Interviewer: How does a nanobody grip a helix and loop where charged side chains sit among greasy ones? The target is a bacterial nucleotidyltransferase domain-containing protein.

Target sequence: MIKKNENPSNGLSQDDKESIVRILLEQKTIEKILLFGSRARKDYKSTSDIDIAIVDAQWTDRDINLAKDALEEKIKTPLKIDLVNYHGLKNERLKQHILGDGQVLYDSRKNP

Starting nanobody: QVQLQESGGGLVQPGGSLRLSCAASGSISGLIAMGWYRQTPGNQRELVATITSIGRTDYADSLKGRFTISRENAENTVYLQMNSLKPEDTAIYYCKYGKFSSSGRPESYWGQGTQVTVSS

Predicted complex (target, then binder):
Amino acid sequence: MIKKNENPSNGLSQDDKESIVRILLEQKTIEKILLFGSRARKDYKSTSDIDIAIVDAQWTDRDINLAKDALEEKIKTPLKIDLVNYHGLKNERLKQHILGDGQVLYDSRKNP
Amino acid sequence: QVQLQESGGGLVQPGGSLRLSCAASGSISGLIAMGWYRQTPGNQRELVATITSIGRTDYADSLKGRFTISRENAENTVYLQMNSLKPEDTAIYYCKYGKFSSSGRPESYWGQGTQVTVSS
């Protein structure tokens, strides 16, 4: 059975998007969640990683590690999910790519 | 639709305690998190404390362990125990209920707010 709900701009099914967002929000409140990397650039293969950035000044490295563990335990997709703390990144080129190419998966300001 | 009923605010002397409560009713399935926020005139609402559907709690750093958020086992009422209250804690305290709709969209609901005044 072919999945019909994949977002053509990033290849991420609606079910996978919703699961990722739910699992992350269950850990701690988040200001914004961005998809980045090849999927956000529309330069992906079906096997490409899912690259996720947490944009929230209150998130710590411990929060990221707990969230990674929760994703590994609960997510059903076999794809690798890479999770980064945007404000903790030191690589300015990567930060620019995240903001420039990033697709919004969740934005708390859209649910005030 | 989710309705939130806040209570427990009032006037208290510095060093005193209050317990706020917030009962949620209506379409309460799909809970993400409940929390307390506070607001003073001319400022944005600021986070005080949250508790997620899996029971994880987080607090604003400025509270220094004076406040404790908890949730009733039924998961439709949240409490904020506020100890060692200071004049700077004076604010309107708002309950927030965050959920996923049946269509998977995140939604937020806010209470009307309850005034906390800390003054001698």

Designer: It must cover the greasy parts while replacing the water that polar groups lose. Every structure and outcome here is a computed prediction, untested by experiment. Numbering is sequential along each chain, and each variant is compared with the parent, the best design so far.

Interviewer: The nanobody's G104, in CDR3, only grazes target E18. How does G104->N affect the predicted favourability of binding?

Designer: It is essentially unaffected, so the parent stays. Asparagine rests against E18 and hydrogen bonds to it and target R22, while binder R56 loses its packing against target Q27. The new bonds may only repay the cost of displacing water.

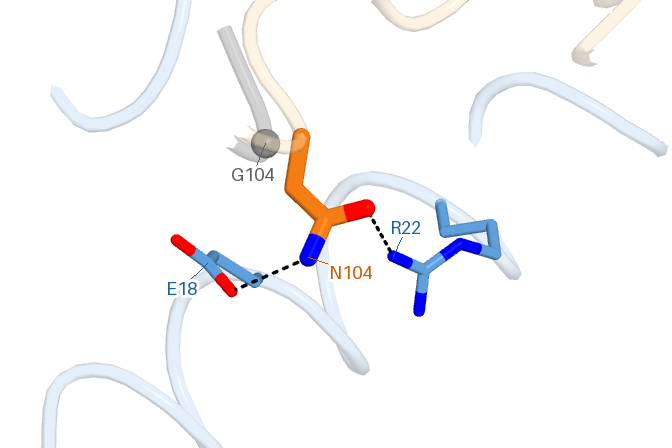
G104->N beside target E18 and R22, with the old side chain gray, the new one orange and target residues blue. Dashes in these pictures mark polar contacts in a single prediction; some don't hold up in repeat predictions, and the text doesn't count them.

Interviewer: D58, in CDR2, lies against target K28 and forms a salt bridge with it. Is the D58->Q variant predicted to hold on as well?

Designer: Yes, and better, so it becomes the parent. Glutamine gives up the salt bridge but touches target K28 and T29, hydrogen bonding to T29's side chain and backbone. Binder R56 also reaches target L66. The longer amide, both donor and acceptor, probably fits this loop better.

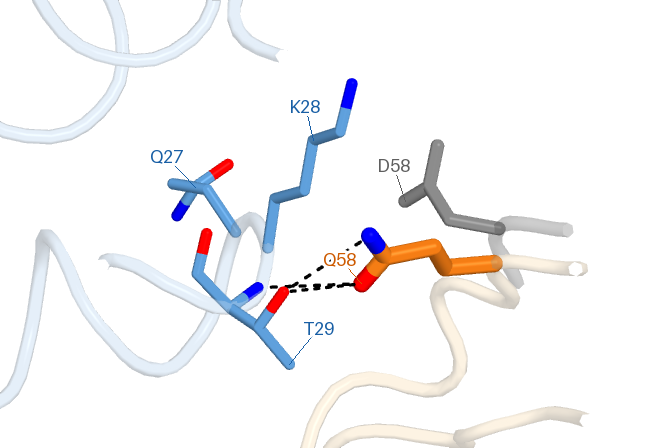
D58->Q with target Q27, K28 and T29.

Interviewer: I54, in CDR2, leans on target E26, while R105, in CDR3, has no lasting contact. Do I54->R and R105->Y together raise, lower or preserve predicted binding?

Designer: They lower it sharply. The variant cannot be placed reliably, so neither substitution can be singled out.

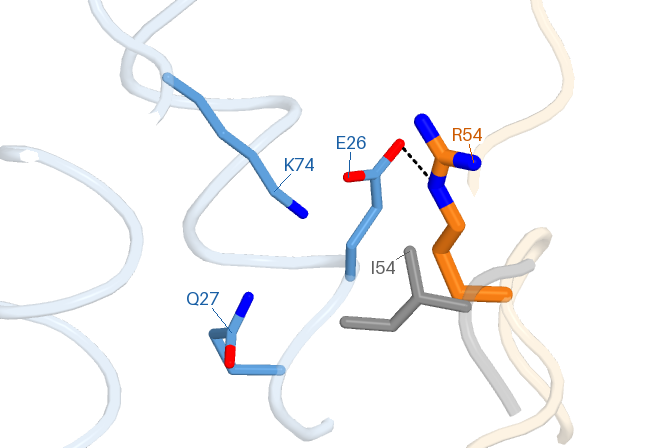
I54->R near target E26, Q27 and K74.

Interviewer: F100, in CDR3, covers target E18, V21 and R22. Your verdict on F100->W with I54->K, at the E26 contact: tighter, looser or the same?

Designer: Predicted far looser, with no dependable docking. Tryptophan may crowd the helix, or lysine may be a poor replacement for isoleucine.

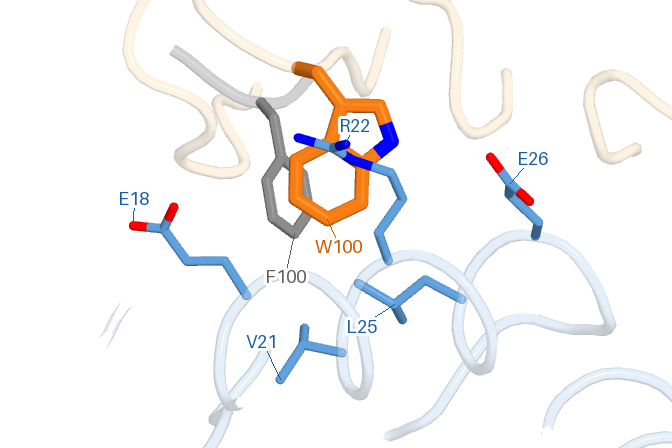
F100->W with target E18, V21, R22, L25 and E26.

Interviewer: A basic question: what does I54->A alone, trimming the side chain against target E26, do to predicted affinity?

Designer: It reduces it greatly, and the binding position becomes uncertain. Isoleucine probably supplies a nonpolar surface for the glutamate's carbon stem, which alanine is too short, and arginine and lysine too polar, to replace.

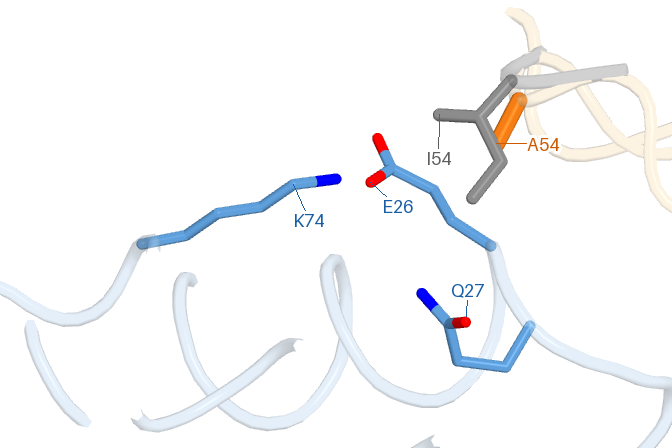
I54->A near target E26, Q27 and K74.

Interviewer: F100->Y adds a hydroxyl to the ring lying across target E18, V21 and R22. How does computed favourability respond?

Designer: It goes down. Tyrosine keeps V21 and R22 and hydrogen bonds to R22's backbone, but loses E18. Accommodating the hydroxyl may shift the ring.

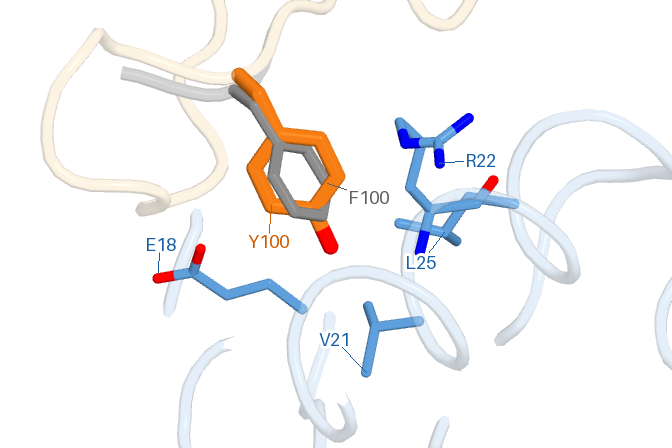
F100->Y with target E18, V21, R22 and L25.

Interviewer: R56, in CDR2, hydrogen bonds to target Q27 and lies against Q27 and L66. S103, in CDR3, brushes target Q14 and E18. With R56->F and S103->Y, is the modelled hold as good?

Designer: No, it is much weaker. Phenylalanine still touches Q27 but loses the hydrogen bond and L66, while tyrosine only skims E18. Losing arginine's polar tip is a plausible cause, though the pair isn't separated.

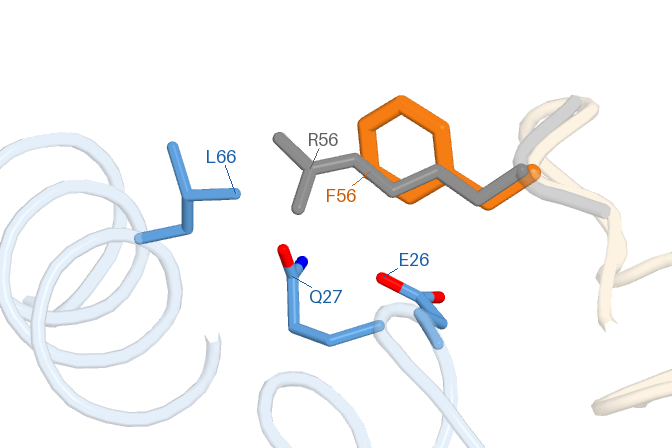
R56->F with target E26, Q27 and L66.

Interviewer: I32, in CDR1, sits against target L25, and F100 spans E18, V21 and R22. Do I32->V and F100->L raise, lower or preserve predicted binding?

Designer: They lower it. Valine retains L25, but leucine keeps only R22. Elsewhere, binder R56 lets go of target L66, and binder Q58 no longer nestles against T29. The smaller side chains together probably leave the interface underfilled.

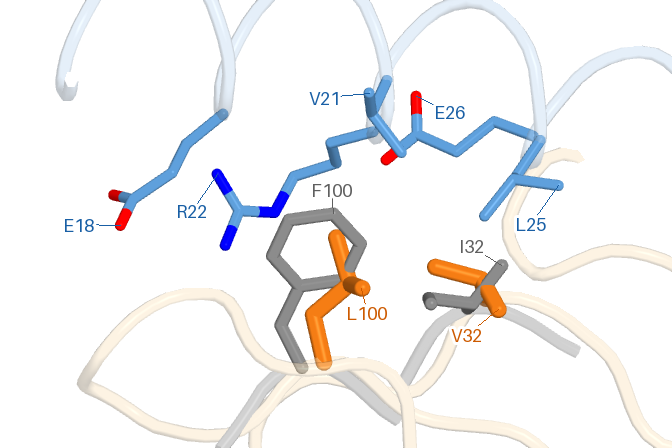
F100->L and I32->V with target E18, V21, R22, L25 and E26.

Interviewer: L31, in CDR1, just brushes target R22. What is the verdict on L31->F with F100->M, replacing the ring over E18, V21 and R22?

Designer: Predicted tighter, and both substitutions enter the parent. F31 makes no persistent contact, methionine lies along E18 and R22 without V21, and binder P106 gains target L25. Flexible methionine may follow those charged residues' carbon stems well, but F31 could act indirectly, so neither gets sole credit.

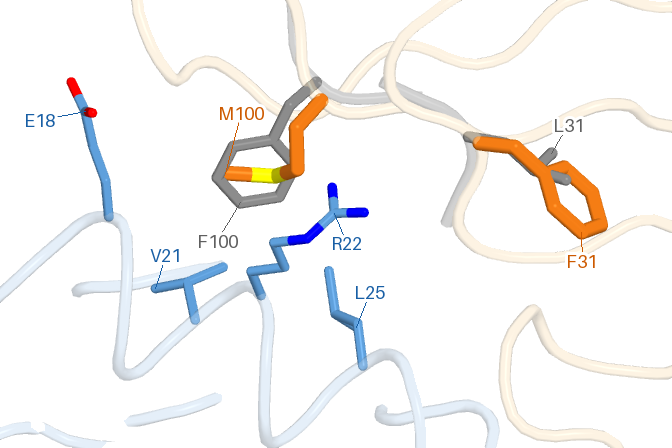
F100->M and L31->F with target E18, V21, R22 and L25.

Interviewer: In this parent, R56 touches and hydrogen bonds to target Q27, forms a salt bridge with D63 and sits near the like-charged R62. What does R56->D do to expected affinity?

Designer: It reduces it severely, leaving no trustworthy placement. Aspartate might seem to suit R62, but it is short, cannot donate a hydrogen bond to Q27 and would likely repel D63.

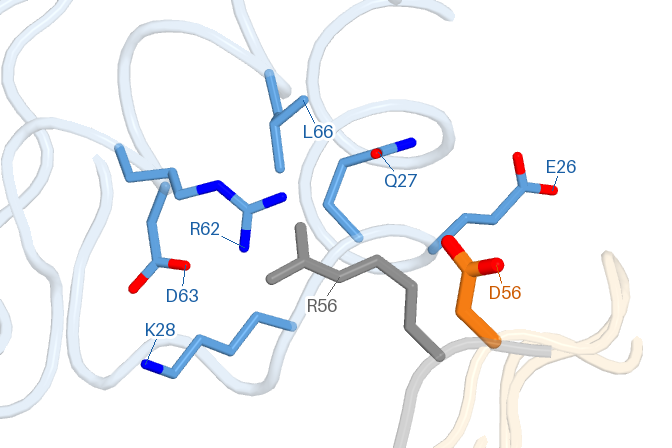
R56->D with target E26, Q27, K28, R62, D63 and L66.

Interviewer: I54 rests on target E26, and M100 on E18 and R22. How do I54->R and M100->F affect predicted favourability?

Designer: It drops steeply, and the complex is poorly defined. Phenylalanine worked at 100 in earlier parents, so suspicion falls on arginine, despite its charge being opposite to E26's.

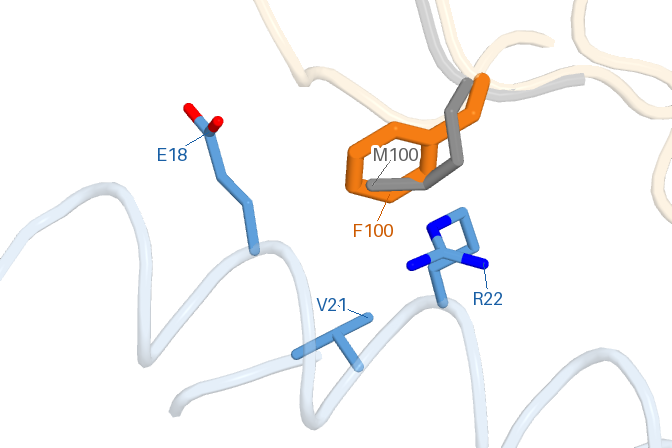
M100->F with target E18, V21 and R22.

Interviewer: F31 has no regular partner, while I32 now meets target L25 and E26. Is a variant with F31->R and I32->Y expected to hold on as well?

Designer: No, far less well, and its orientation is unresolved. Tyrosine may be too large for isoleucine's space, although the new charge at 31 could also matter.

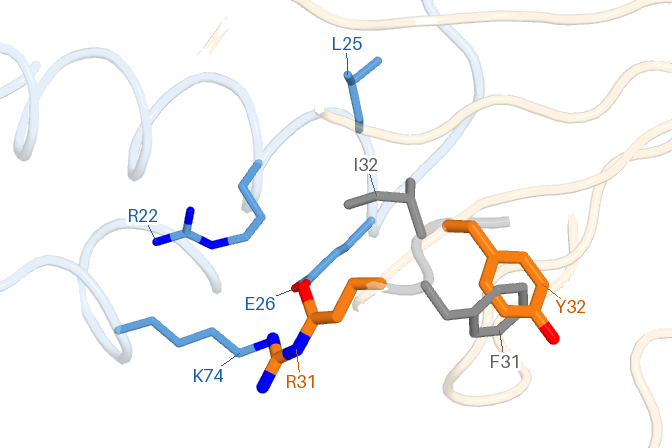
F31->R and I32->Y with target R22, L25, E26 and K74.

Interviewer: S53, in CDR2, hydrogen bonds to target E26, and M100 lines E18 and R22. Do S53->D and M100->A raise, lower or preserve computed binding?

Designer: They lower it greatly, and no convincing arrangement emerges. Aspartate would put a negative charge beside E26, and alanine would uncover the helix. Either could be responsible.

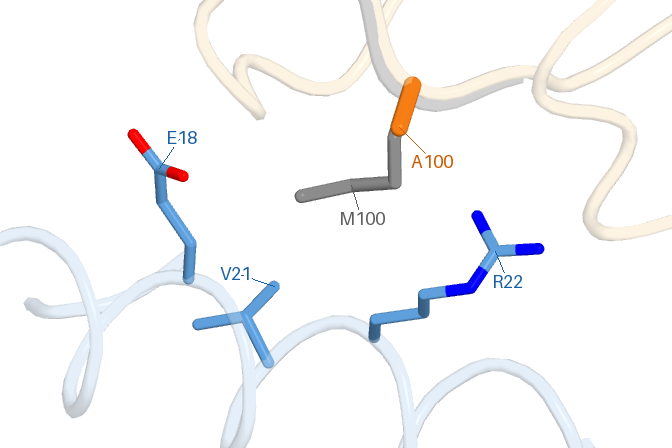
M100->A, with the variant laid onto the earlier design's pose, beside target E18, V21 and R22.

Interviewer: And M100->V alone, at that contact with target E18 and R22: tighter, looser or the same?

Designer: Looser, by prediction. Valine keeps R22 but misses E18, as the leucine and tyrosine variants did. Spanning both residues seems to matter, and valine is probably too short.

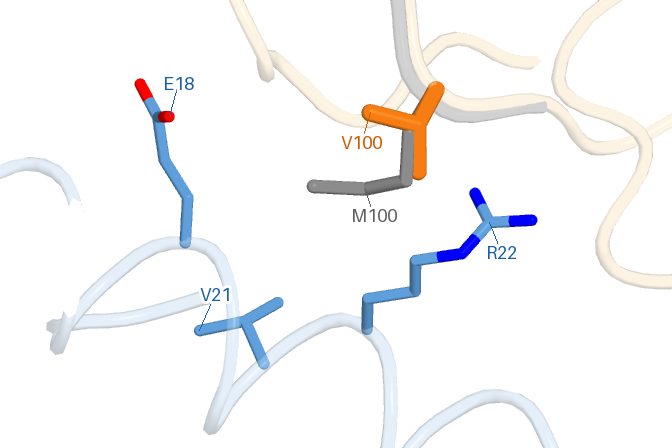
M100->V with target E18, V21 and R22.

Interviewer: I54 covers target E26, while Q58 touches K28 and T29 and hydrogen bonds to T29. What do I54->G and Q58->L do to predicted affinity?

Designer: They reduce it drastically, with no credible binding geometry. Leucine cannot make glutamine's side-chain hydrogen bonds, but given the alanine result, glycine at 54 might explain the loss by itself.

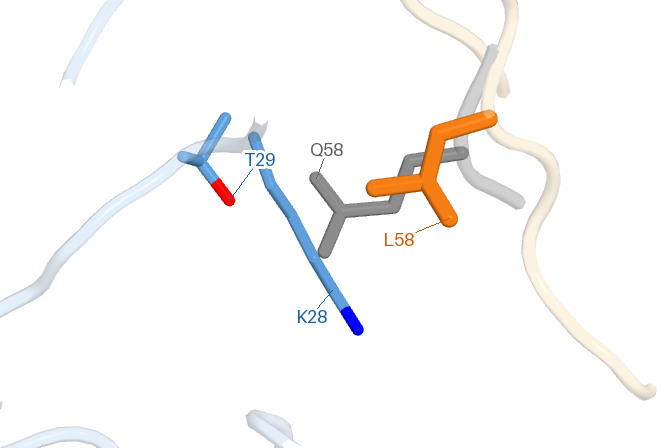
Q58->L with target K28 and T29.

Interviewer: The nanobody's P106, in CDR3, sits against the target's L25 and Y106. How does P106->M affect modelled favourability?

Designer: It is about unchanged, so proline stays. Methionine keeps both contacts and adds a backbone hydrogen bond to target N111. That gain may be offset by losing proline's rigidity.

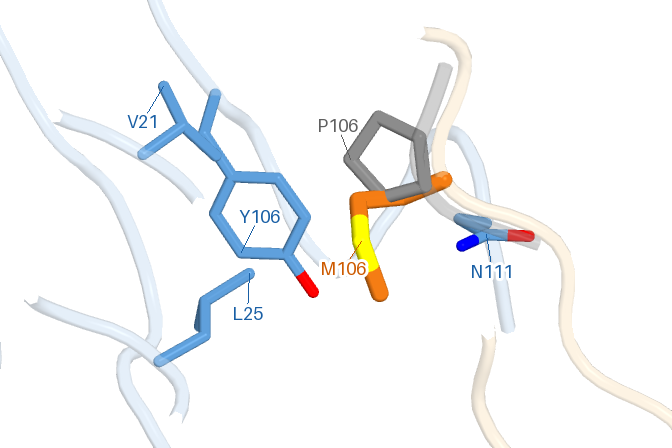
Binder P106->M with target V21, L25, Y106 and N111.

Interviewer: T52, in CDR2, lies against target E26 and hydrogen bonds to its backbone. E107, in CDR3, hardly reaches target N111. With T52->I and E107->D, is the predicted hold as good?

Designer: No, it is far poorer, and where the nanobody sits is unclear. Losing threonine's hydroxyl is the likelier cause, since E107 makes so little contact, but neither substitution appears alone.

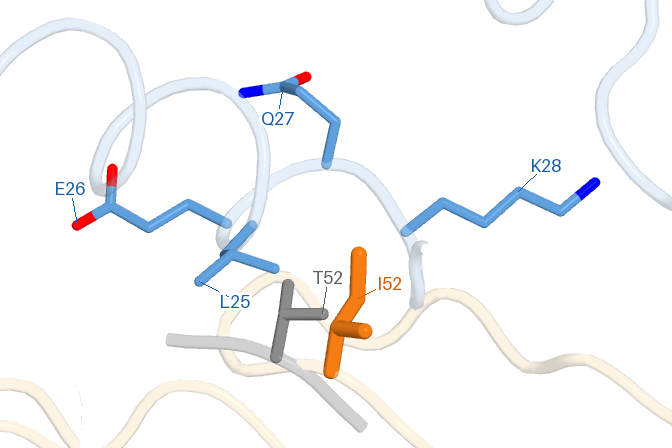
T52->I with target L25, E26, Q27 and K28.

Interviewer: Which design comes out best overall?

Designer: The one carrying D58->Q, L31->F and F100->M. It is predicted to bind far better than the start, with a confidently modelled interface.

Its sequence: QVQLQESGGGLVQPGGSLRLSCAASGSISGFIAMGWYRQTPGNQRELVATITSIGRTQYADSLKGRFTISRENAENTVYLQMNSLKPEDTAIYYCKYGKMSSSGRPESYWGQGTQVTVSS

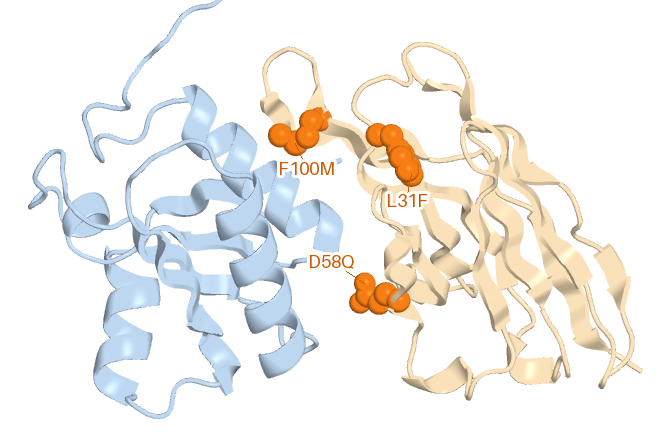
The whole final complex, with the target pale blue, the binder pale orange and the side chains that differ from the start as orange spheres.

Interviewer: So what does this target want from a binder?

Designer: The predictions favour a CDR2 fitted closely to target E26 through T29. That means isoleucine at 54 against E26, small hydroxyl side chains at 52 and 53 bonding to it, arginine at 56 reaching Q27 and D63, and glutamine at 58 bonding to T29, which binder T50 also touches.

Along the helix, they favour a long nonpolar side chain at 100 spanning target E18 and R22, best as methionine paired with F31. Binder I32 and either proline or methionine at 106 cover target L25, while framework W110 hydrogen bonds to the backbone of target P112.

The clearest things to avoid are shrinking 54, reversing the charge at 56, and valine or tyrosine at 100. Positive charge at 54, negative charge at 53, bulk at 32 and removing the hydroxyl at 52 also look risky, though those appear only in pairs. Extra hydrogen bonds from 104 or 106 bring no predicted gain.